A minibinder against an alphaproteobacterial ferritin

The starting design was a 76-residue minibinder with three helices, modelled against a ferritin from Alphaproteobacteria. It lay across two neighbouring stretches of the target, one short segment containing a loop and one running from a loop into a helix. All structures and binding outcomes here were estimated by computation, and none was measured.

Target sequence: MRISENLQKALNAQIKAELDSAYLYLGMANWLQGKNFSGMAHWFRVQAKEEQEHAMKIHDYLIERGVTPVLLSVEAPKTNWNSVADVFKKAYEHECDVTKMIYDLVDMATADKDYASISMLQWFVNEQVEEEAQSCELAETSAAIGESLSGLMVFDQRLGARKED

Starting binder sequence: RISKEELIDYILDEYDDELYDQYEALMKASGKSSLSRSEVREAIKEELENFTMEDLFMLLIFLRERRRRRRRRRRR

The predicted pose of the binder on its target:
């Protein structure tokens, strides 16, 4: 069974979206590092690495299905944010946008009756539940901390403990 | 073995420079008016009185890490 042309284009766009996410999170890490919040920067560097792995998961899936992936342009992230809380709010909003894109892929694969793609996409559906929950919690926590210097320093130390897989 | 008040006083006295430097880094990002060093100390002291002992130890780890990085940069 071949992947439809429309689903192939959407999967190629999703590879780009996952790499855009990696670049966005690396940009956020760089801004946080510049504010001497190296623990938060570390958290986002780990997240950026995970987004690259998400892109490769789709890329390698296309190859397994006999499709040559088409690589699209990756967007440069902005270089400034309004606050620490703003960074985490934007990260959460971004994950919600990615979730919508994943659900659109599921709809498309379902309409095509492409069961292999439906199965592969379930991993991303489950992943987005975790990504939204995690990013939402961090957005709420950073919003509650606000501009509290001591709160931000403790938050930074907690996020710096994130392990790479 | 150490009281909360003793730990707060230790942090404020031992890491005054690191606390003030972190305040300055944050305030430049927000564009707000700078507080004096003594005003920063008092604001932080008030915050720390509401912290758990666990949070105070995490803050101490943060401040020790900042001091180590400052020493590395000076060796360059």
């Amino acid at each position: 069974m071949r992947i439809s042309e429309n689903l192939q284009k959407a999967l190629n766009a999703q590879i780009k979206a996952e790499l855009d996410s990696a670049y966005l999170y690396l940009g956020m890490a760089n801004w946080l590092q510049g504010k001497n919040f190296s623990g938060m920067a570390h958290w986002f560097r780990v997240q950026a690495k995970e987004e690259q792995e998400h892109a490769m998961k789709i890329h390698d899936y296309l190859i397994e299905r006999g499709v040559t992936p088409v690589l699209l342009s990756v967007e440069a992230p902005k270089t400034n944010w309004n606050s620490v809380a703003d960074v985490f709010k934007k990260a959460y909003e971004h994950e919600c946008d990615v979730t919508k894109m994943i659900y659109d892929l599921v709809d498309m694969a379902t309409a095509d009756k492409d069961y292999a793609s439906i199965s592969m996409l379930q991993w991303f559906v489950n992943e987005q539940v975790e990504e939204e929950a995690q990013s939402c919690e961090l957005a709420e926590t950073s919003a509650a901390i606000g501009e509290s210097l001591s709160g931000l320093m403790v938050f930074d130390q907690r996020l710096g403990a994130r392990k790479e897989d | 073995r150490i009281s909360k008040e003793e730990l707060i006083d230790y942090i404020l006295d031992e890491y005054d420079d690191e606390l003030y430097d972190q305040y300055e880094a944050l305030m430049k990002a927000s564009g707000k008016s700078s507080l004096s060093r003594s005003e920063v100390r008092e604001a932080i002291k008030e915050e720390l009185e509401n912290f758990t002992m666990e949070d105070l130890f995490m803050l101490l780890i943060f401040l020790r890490e900042r001091r180590r990085r400052r020493r590395r940069r000076r060796r360059r």

The site comprised target residues Lys35 to Ser38 and Glu147 to Arg158. Binder Leu19, Gln22, Leu59 and Phe62 gathered around target Met153, with Gln22 also reaching the Lys35 backbone. Binder Glu47 hydrogen-bonded to target Ser148 and Ser150, while Phe51 and Met58 rested on target Val154. Salt bridges joined binder Lys32 to target Glu147 and binder Asp55 to target Arg158. Each variant was made from the best design so far and compared with it, and all swaps refer to the binder.

Y23H + I61K changed Tyr23 in the first helix, which only grazed target Leu149, and Ile61 in the third, which lay against target Gln157. The pair was predicted to be tolerated, without a gain, and was not kept. His23 packed on Leu149 and Lys61 still met Gln157. Binder Tyr15 gained a hydrogen bond to target Ser150, while binder Gln22 lost its bond to the Lys35 backbone, so gains and losses may have cancelled.

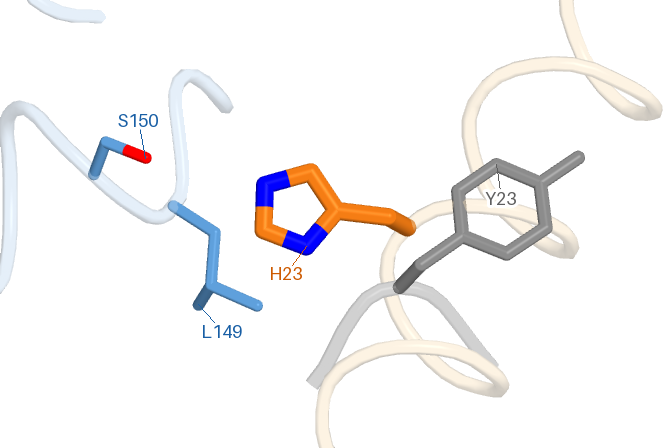
Y23H beside target Leu149 and Ser150, with the old binder overlaid on the new pose, the old side chain in gray, the new one in orange and target residues in blue. These views use one predicted model apiece and draw its polar contacts as dashes; the text goes by what most predictions agree on, which may be fewer bonds.

S30K + R66Q replaced Ser30, a first-helix residue with no lasting target contact, and Arg66, which leaned on target Asn36 from the third helix. Predicted binding was essentially unchanged, and the starting design stayed in place. Lys30 just brushed target Asn82, and Gln66 hardly reached Asn36. The arginine's contact therefore seemed to contribute little.

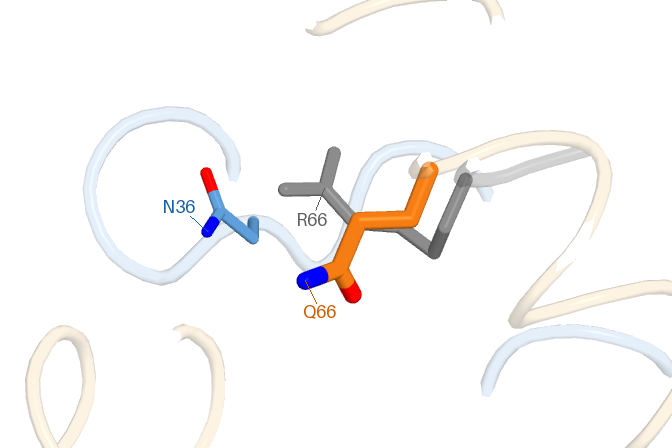
R66Q next to target Asn36.

D55R + F62L altered two third-helix residues: Asp55, the salt-bridge partner of target Arg158, and Phe62, which covered target Met153 and Asp156. This was predicted to be severely damaging, and the variant was discarded. No reliable pose emerged. An arginine facing Arg158 would turn attraction into repulsion, and leucine offers less surface than an aromatic ring, but the two effects could not be separated.

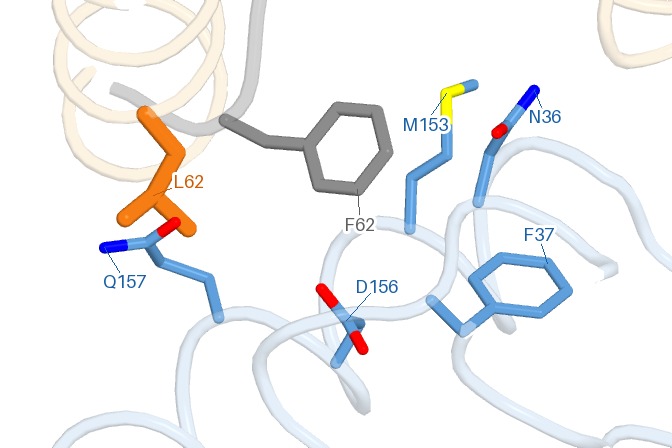
F62L overlaid on the earlier design's pose, near target Phe37, Met153, Asp156 and Gln157.

E47Y, in the second helix, replaced the glutamate that hydrogen-bonded to target Ser148, Ser150 and the Ser150 backbone. Predicted binding was greatly reduced, and Glu47 was retained. The variant could not be placed on the target with confidence. A carboxylate can accept several hydrogen bonds at once where the target's helix begins, and a bulky ring with one hydroxyl probably could not reproduce that arrangement.

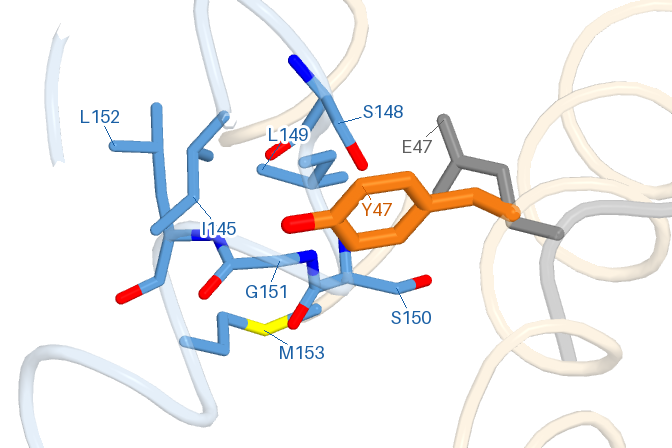
E47Y overlaid on the earlier design's pose, with target Ile145 and Ser148 to Met153.

Y23F + E47Y combined the same swap of the serine-binding glutamate with removal of the hydroxyl from Tyr23, at the edge of target Leu149. The combination was predicted to be highly damaging and was dropped. Again the pose was uncertain. Since E47Y alone had been enough to cause such a loss, little could be learned about Phe23.

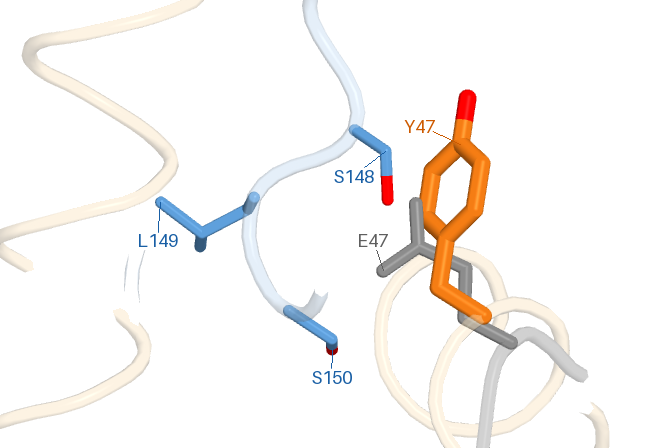
E47Y overlaid on the earlier design's pose, beside target Ser148, Leu149 and Ser150.

M58L changed the third-helix methionine that sat against target Val154, Gln157 and Arg158. Predicted binding was greatly improved, and this became the best design so far. Leu58 touched the same three residues, and binder Asp55 now packed on Val154, although that contact had also appeared in variants with no benefit. The contacts thus did not explain the gain. Leucine is less flexible than methionine and suits a helix well, so it may have fitted this shallow surface at a lower cost in mobility.

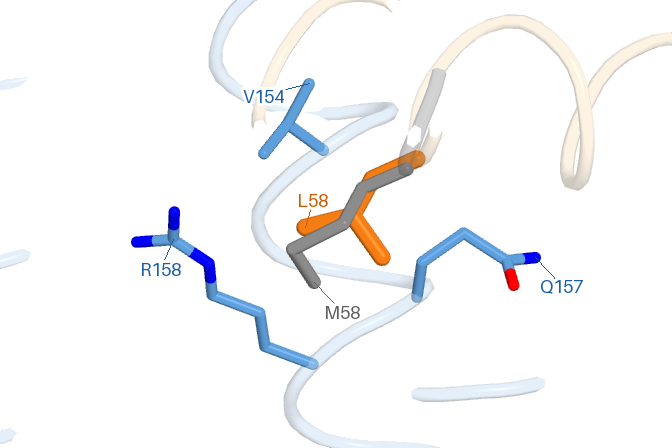
M58L against target Val154, Gln157 and Arg158.

M27I + F62Y was built on the Leu58 design, where Met27 in the first helix touched target Glu147 and Phe62 contacted target Phe37, Met153, Asp156 and Gln157. The pair was predicted to be damaging and was set aside. Tyr62 added a hydrogen bond to the Asn36 backbone but no longer packed on Phe37, and Ile27 had no regular partner. Binder Tyr15 and Tyr23 gained bonds to target Ser150, but the Lys32 salt bridge and Gln22's bond to the Lys35 backbone disappeared. These losses may have outweighed the new bonds, though neither swap could be singled out.

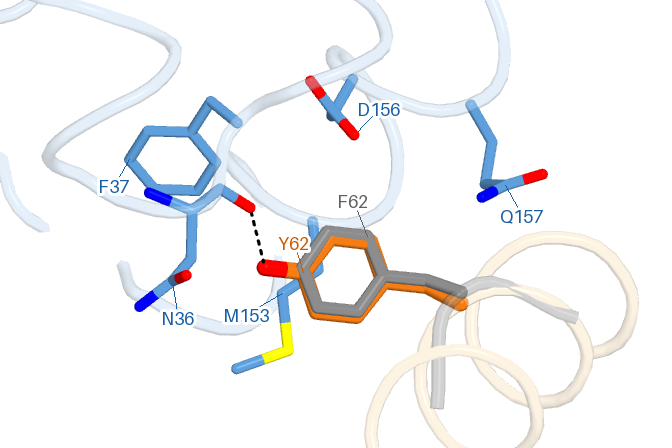
F62Y among target Asn36, Phe37, Met153, Asp156 and Gln157.

Q22K + A25E involved two first-helix positions. Gln22 bonded to the target's Lys35 backbone and packed on Phe37, Leu149 and Met153, whereas Ala25 lay at the fringe of Lys35 and Asn36. Predicted binding was sharply reduced, and neither swap was kept. The model gave no trustworthy pose. Putting a lysine's charge among nonpolar side chains was a plausible cause, but the larger Glu25 could also have interfered.

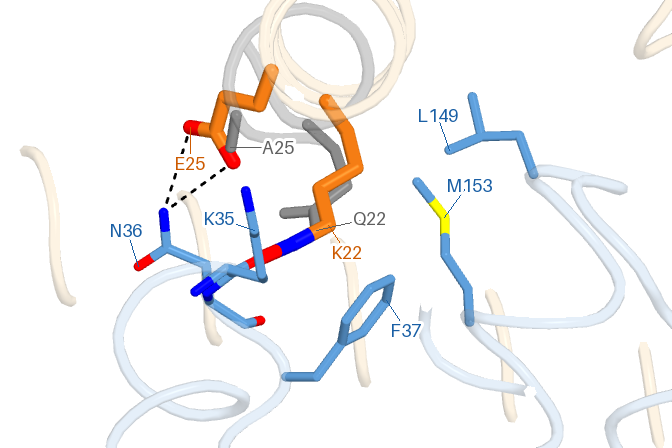
Q22K + A25E near target Lys35, Asn36, Phe37, Leu149 and Met153.

F62Y + R66Y put tyrosines one turn apart in the third helix, replacing the phenylalanine over target Phe37, Met153, Asp156 and Gln157 and the arginine against Asn36. Together they were predicted to be advantageous, and both joined Leu58 in the best design so far. Tyr62 kept all those contacts and bonded to the Asn36 backbone, while Tyr66 packed on Asn36. Binder Gln22 also gained a hydrogen bond to Asn36, and binder Leu63 reached Met153. Closer enclosure of Asn36 probably helped. The Tyr62 bond had also formed in M27I + F62Y, however, so it did not guarantee a benefit.

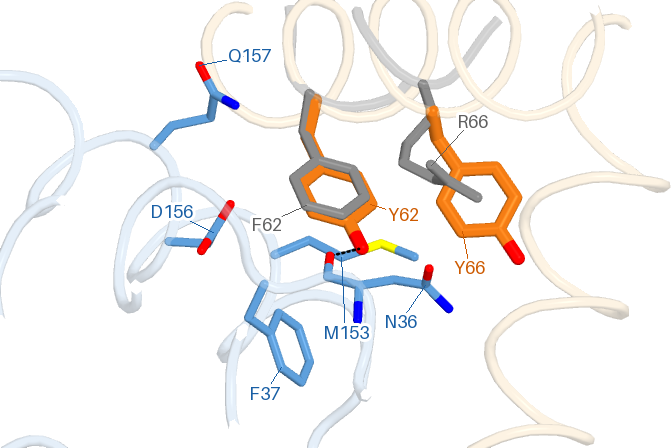
F62Y + R66Y with target Asn36, Phe37, Met153, Asp156 and Gln157.

Q22N + A29L shortened Gln22, which by then bonded to both target Asn36 and the Lys35 backbone, and enlarged Ala29, a first-helix residue that only skimmed Lys35. The predicted effect was very damaging, so the variant was rejected. Asn22 still packed on target Leu149 and Met153 but made neither hydrogen bond. Leu29 gained contact with target Trp31 and Lys35. Asparagine has the same amide as glutamine on a chain one carbon shorter, and likely fell short of its partners, although Leu29 might have contributed.

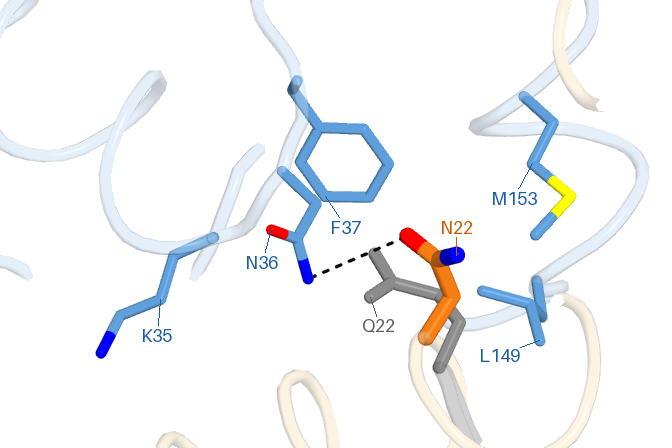
Q22N facing target Lys35, Asn36, Phe37, Leu149 and Met153.

L19R + K32Y replaced Leu19, which rested on target Met153 from the first helix, and the loop residue Lys32, which paired with target Glu147. Predicted binding was much reduced, and the best design so far stood. There was no dependable pose to inspect. Arginine would bring a charge to a nonpolar contact and tyrosine could not form the salt bridge, so either might have been responsible.

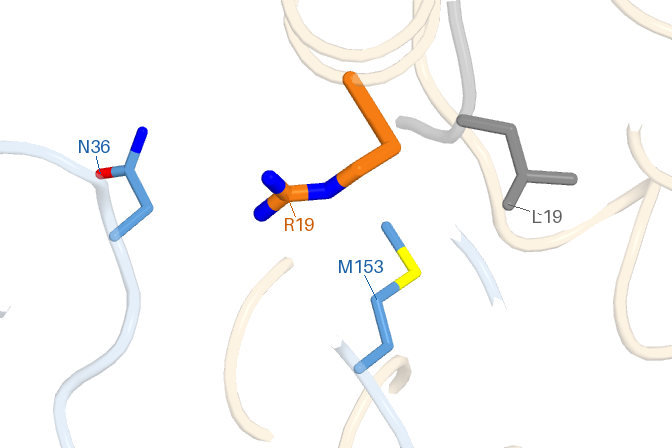
L19R overlaid on the earlier design's pose, near target Asn36 and Met153.

K32M + E47R removed the lysine that paired with target Glu147 and reversed the charge of the glutamate bonded to target Ser148 and Ser150. These swaps were predicted to be strongly damaging and were not adopted. The binder's position was again uncertain. Arginine, like tyrosine earlier, lacks a carboxylate to accept those hydrogen bonds, which could account for the result. The separate cost of Met32 remained unknown.

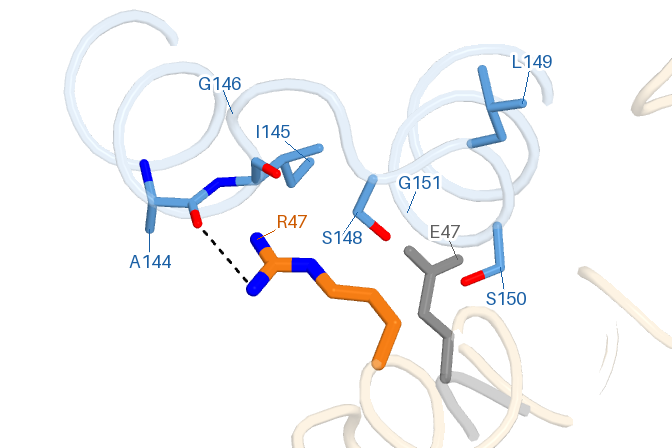
E47R beside target Ala144 to Gly146 and Ser148 to Gly151.

Q22E exchanged the amide that bonded to target Asn36 and the Lys35 backbone for a carboxylate of nearly the same shape. Predicted binding was reduced by a wide margin, and Gln22 stayed. Glu22 kept a bond to Asn36 and its packing on Leu149 and Met153, but lost the backbone bond. Glutamate cannot donate a hydrogen bond to a backbone carbonyl, and its charge is costly to bury. This single swap suggested that the position needed a neutral amide as well as the right length.

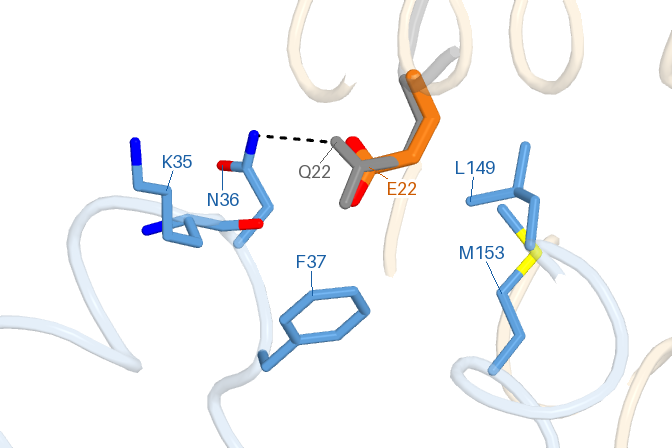
Q22E with target Lys35, Asn36, Phe37, Leu149 and Met153.

Q22L + E65N made that same hydrogen-bonding glutamine nonpolar and shortened Glu65, which bonded to target Gln157 from the third helix. This variant was predicted to be heavily damaging and was not carried forward. Leu22 packed on target Asn36 and Leu149 without hydrogen bonds and lost Met153, while Asn65 scarcely reached Gln157. Nonpolar packing apparently did not make up for the missing polar contacts, though the loss could have come from either position.

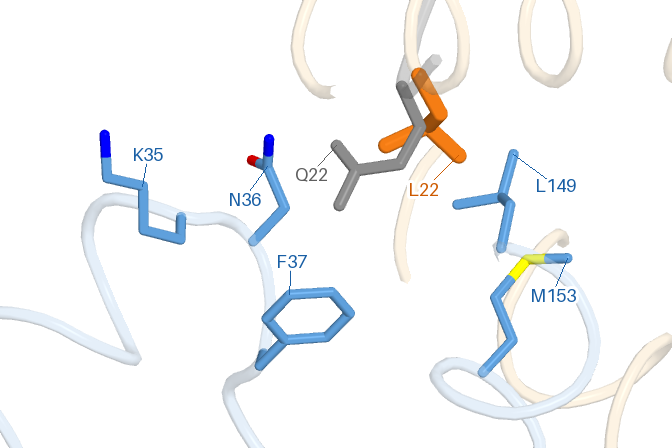
Q22L near target Lys35, Asn36, Phe37, Leu149 and Met153.

V40L + I61K changed Val40, a second-helix residue with no consistent target contact, and Ile61, which lay on target Gln157. Predicted binding was improved, and both swaps entered the best design so far. Leu40 stayed clear of the target and Lys61 still packed on Gln157. Binder Leu26 gained contact with target Lys35, while Glu47 lost its bond to the Ser150 backbone but kept those to the serine side chains. The contacts offered no clear explanation. Leu40 may have steadied the binder's fold, or lysine may have suited the polar surroundings of Gln157, although I61K had brought no gain alongside Y23H.

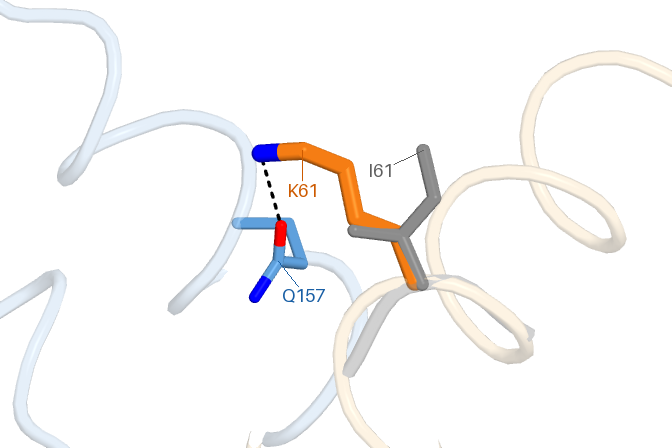
I61K beside target Gln157.

A29I + E42R enlarged Ala29, at the margin of target Lys35, and reversed the charge of Glu42, a second-helix residue with no steady partner on the target. The swaps were predicted to be tolerated, with no real improvement, and were left out. Ile29 packed on target Trp31 and Lys35, and Arg42 found no partner. Binder Leu26 lost Lys35 and Gln22 lost its packing on Asn36, so contacts seemed to have been traded. Tolerance of a large residue here also pointed toward Asn22 as the main liability in Q22N + A29L.

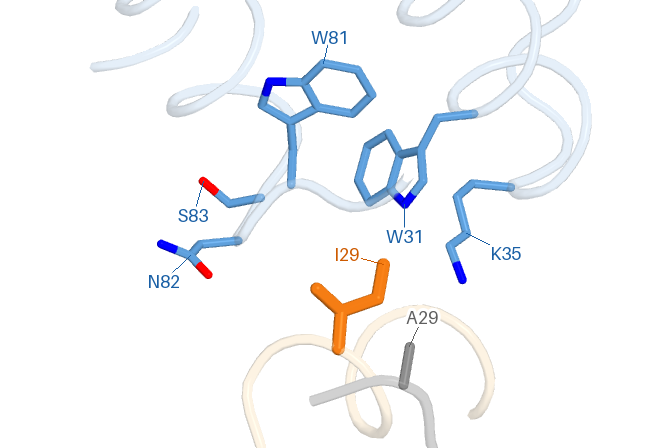
A29I near target Trp31, Lys35, Trp81, Asn82 and Ser83.

The best design overall carried V40L + M58L + I61K + F62Y + R66Y. Its predicted binding was greatly improved over the start, and its interface was modelled with confidence.

Final binder sequence: RISKEELIDYILDEYDDELYDQYEALMKASGKSSLSRSELREAIKEELENFTMEDLFLLLKYLREYRRRRRRRRRR

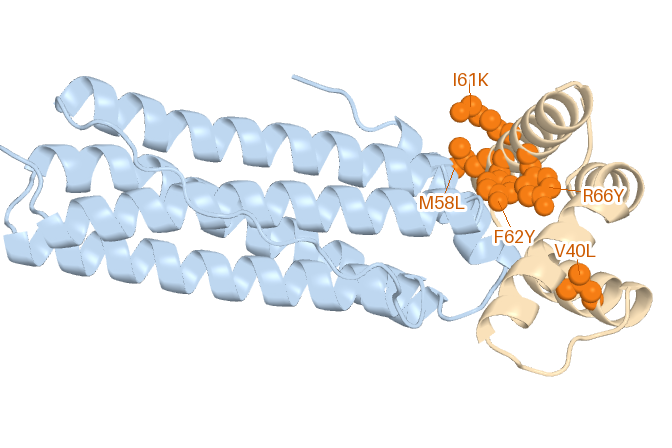
The final complex, with the target in pale blue, the binder in pale orange and the side chains that differ from the start as orange spheres.

For this target, the predictions favored a binder with a nonpolar centre and precisely placed polar groups around it. Binder Leu19, Leu59, Leu63 and the ring at 62 covered target Met153, while Phe51 and Leu58 covered Val154. Leucine at 58 was the only swap shown to improve predicted binding by itself. The clearest polar preferences were glutamine at 22, for target Asn36 and the Lys35 backbone, and glutamate at 47, for target Ser148 and Ser150. Tyrosines at 62 and 66 were favored as a pair around Asn36, and Leu40 and Lys61 were likewise supported only together.

The predictions argued against a charged, shorter or nonpolar residue at 22, and against tyrosine or arginine at 47. They also favored keeping Leu19, an aromatic residue at 62, the Glu65 bond to target Gln157, and the salt bridges from Lys32 to target Glu147 and Asp55 to target Arg158, although the evidence for these came only from paired swaps. Extra contacts at the rim, from binder positions 23, 29 and 30, brought no predicted gain in the combinations tried.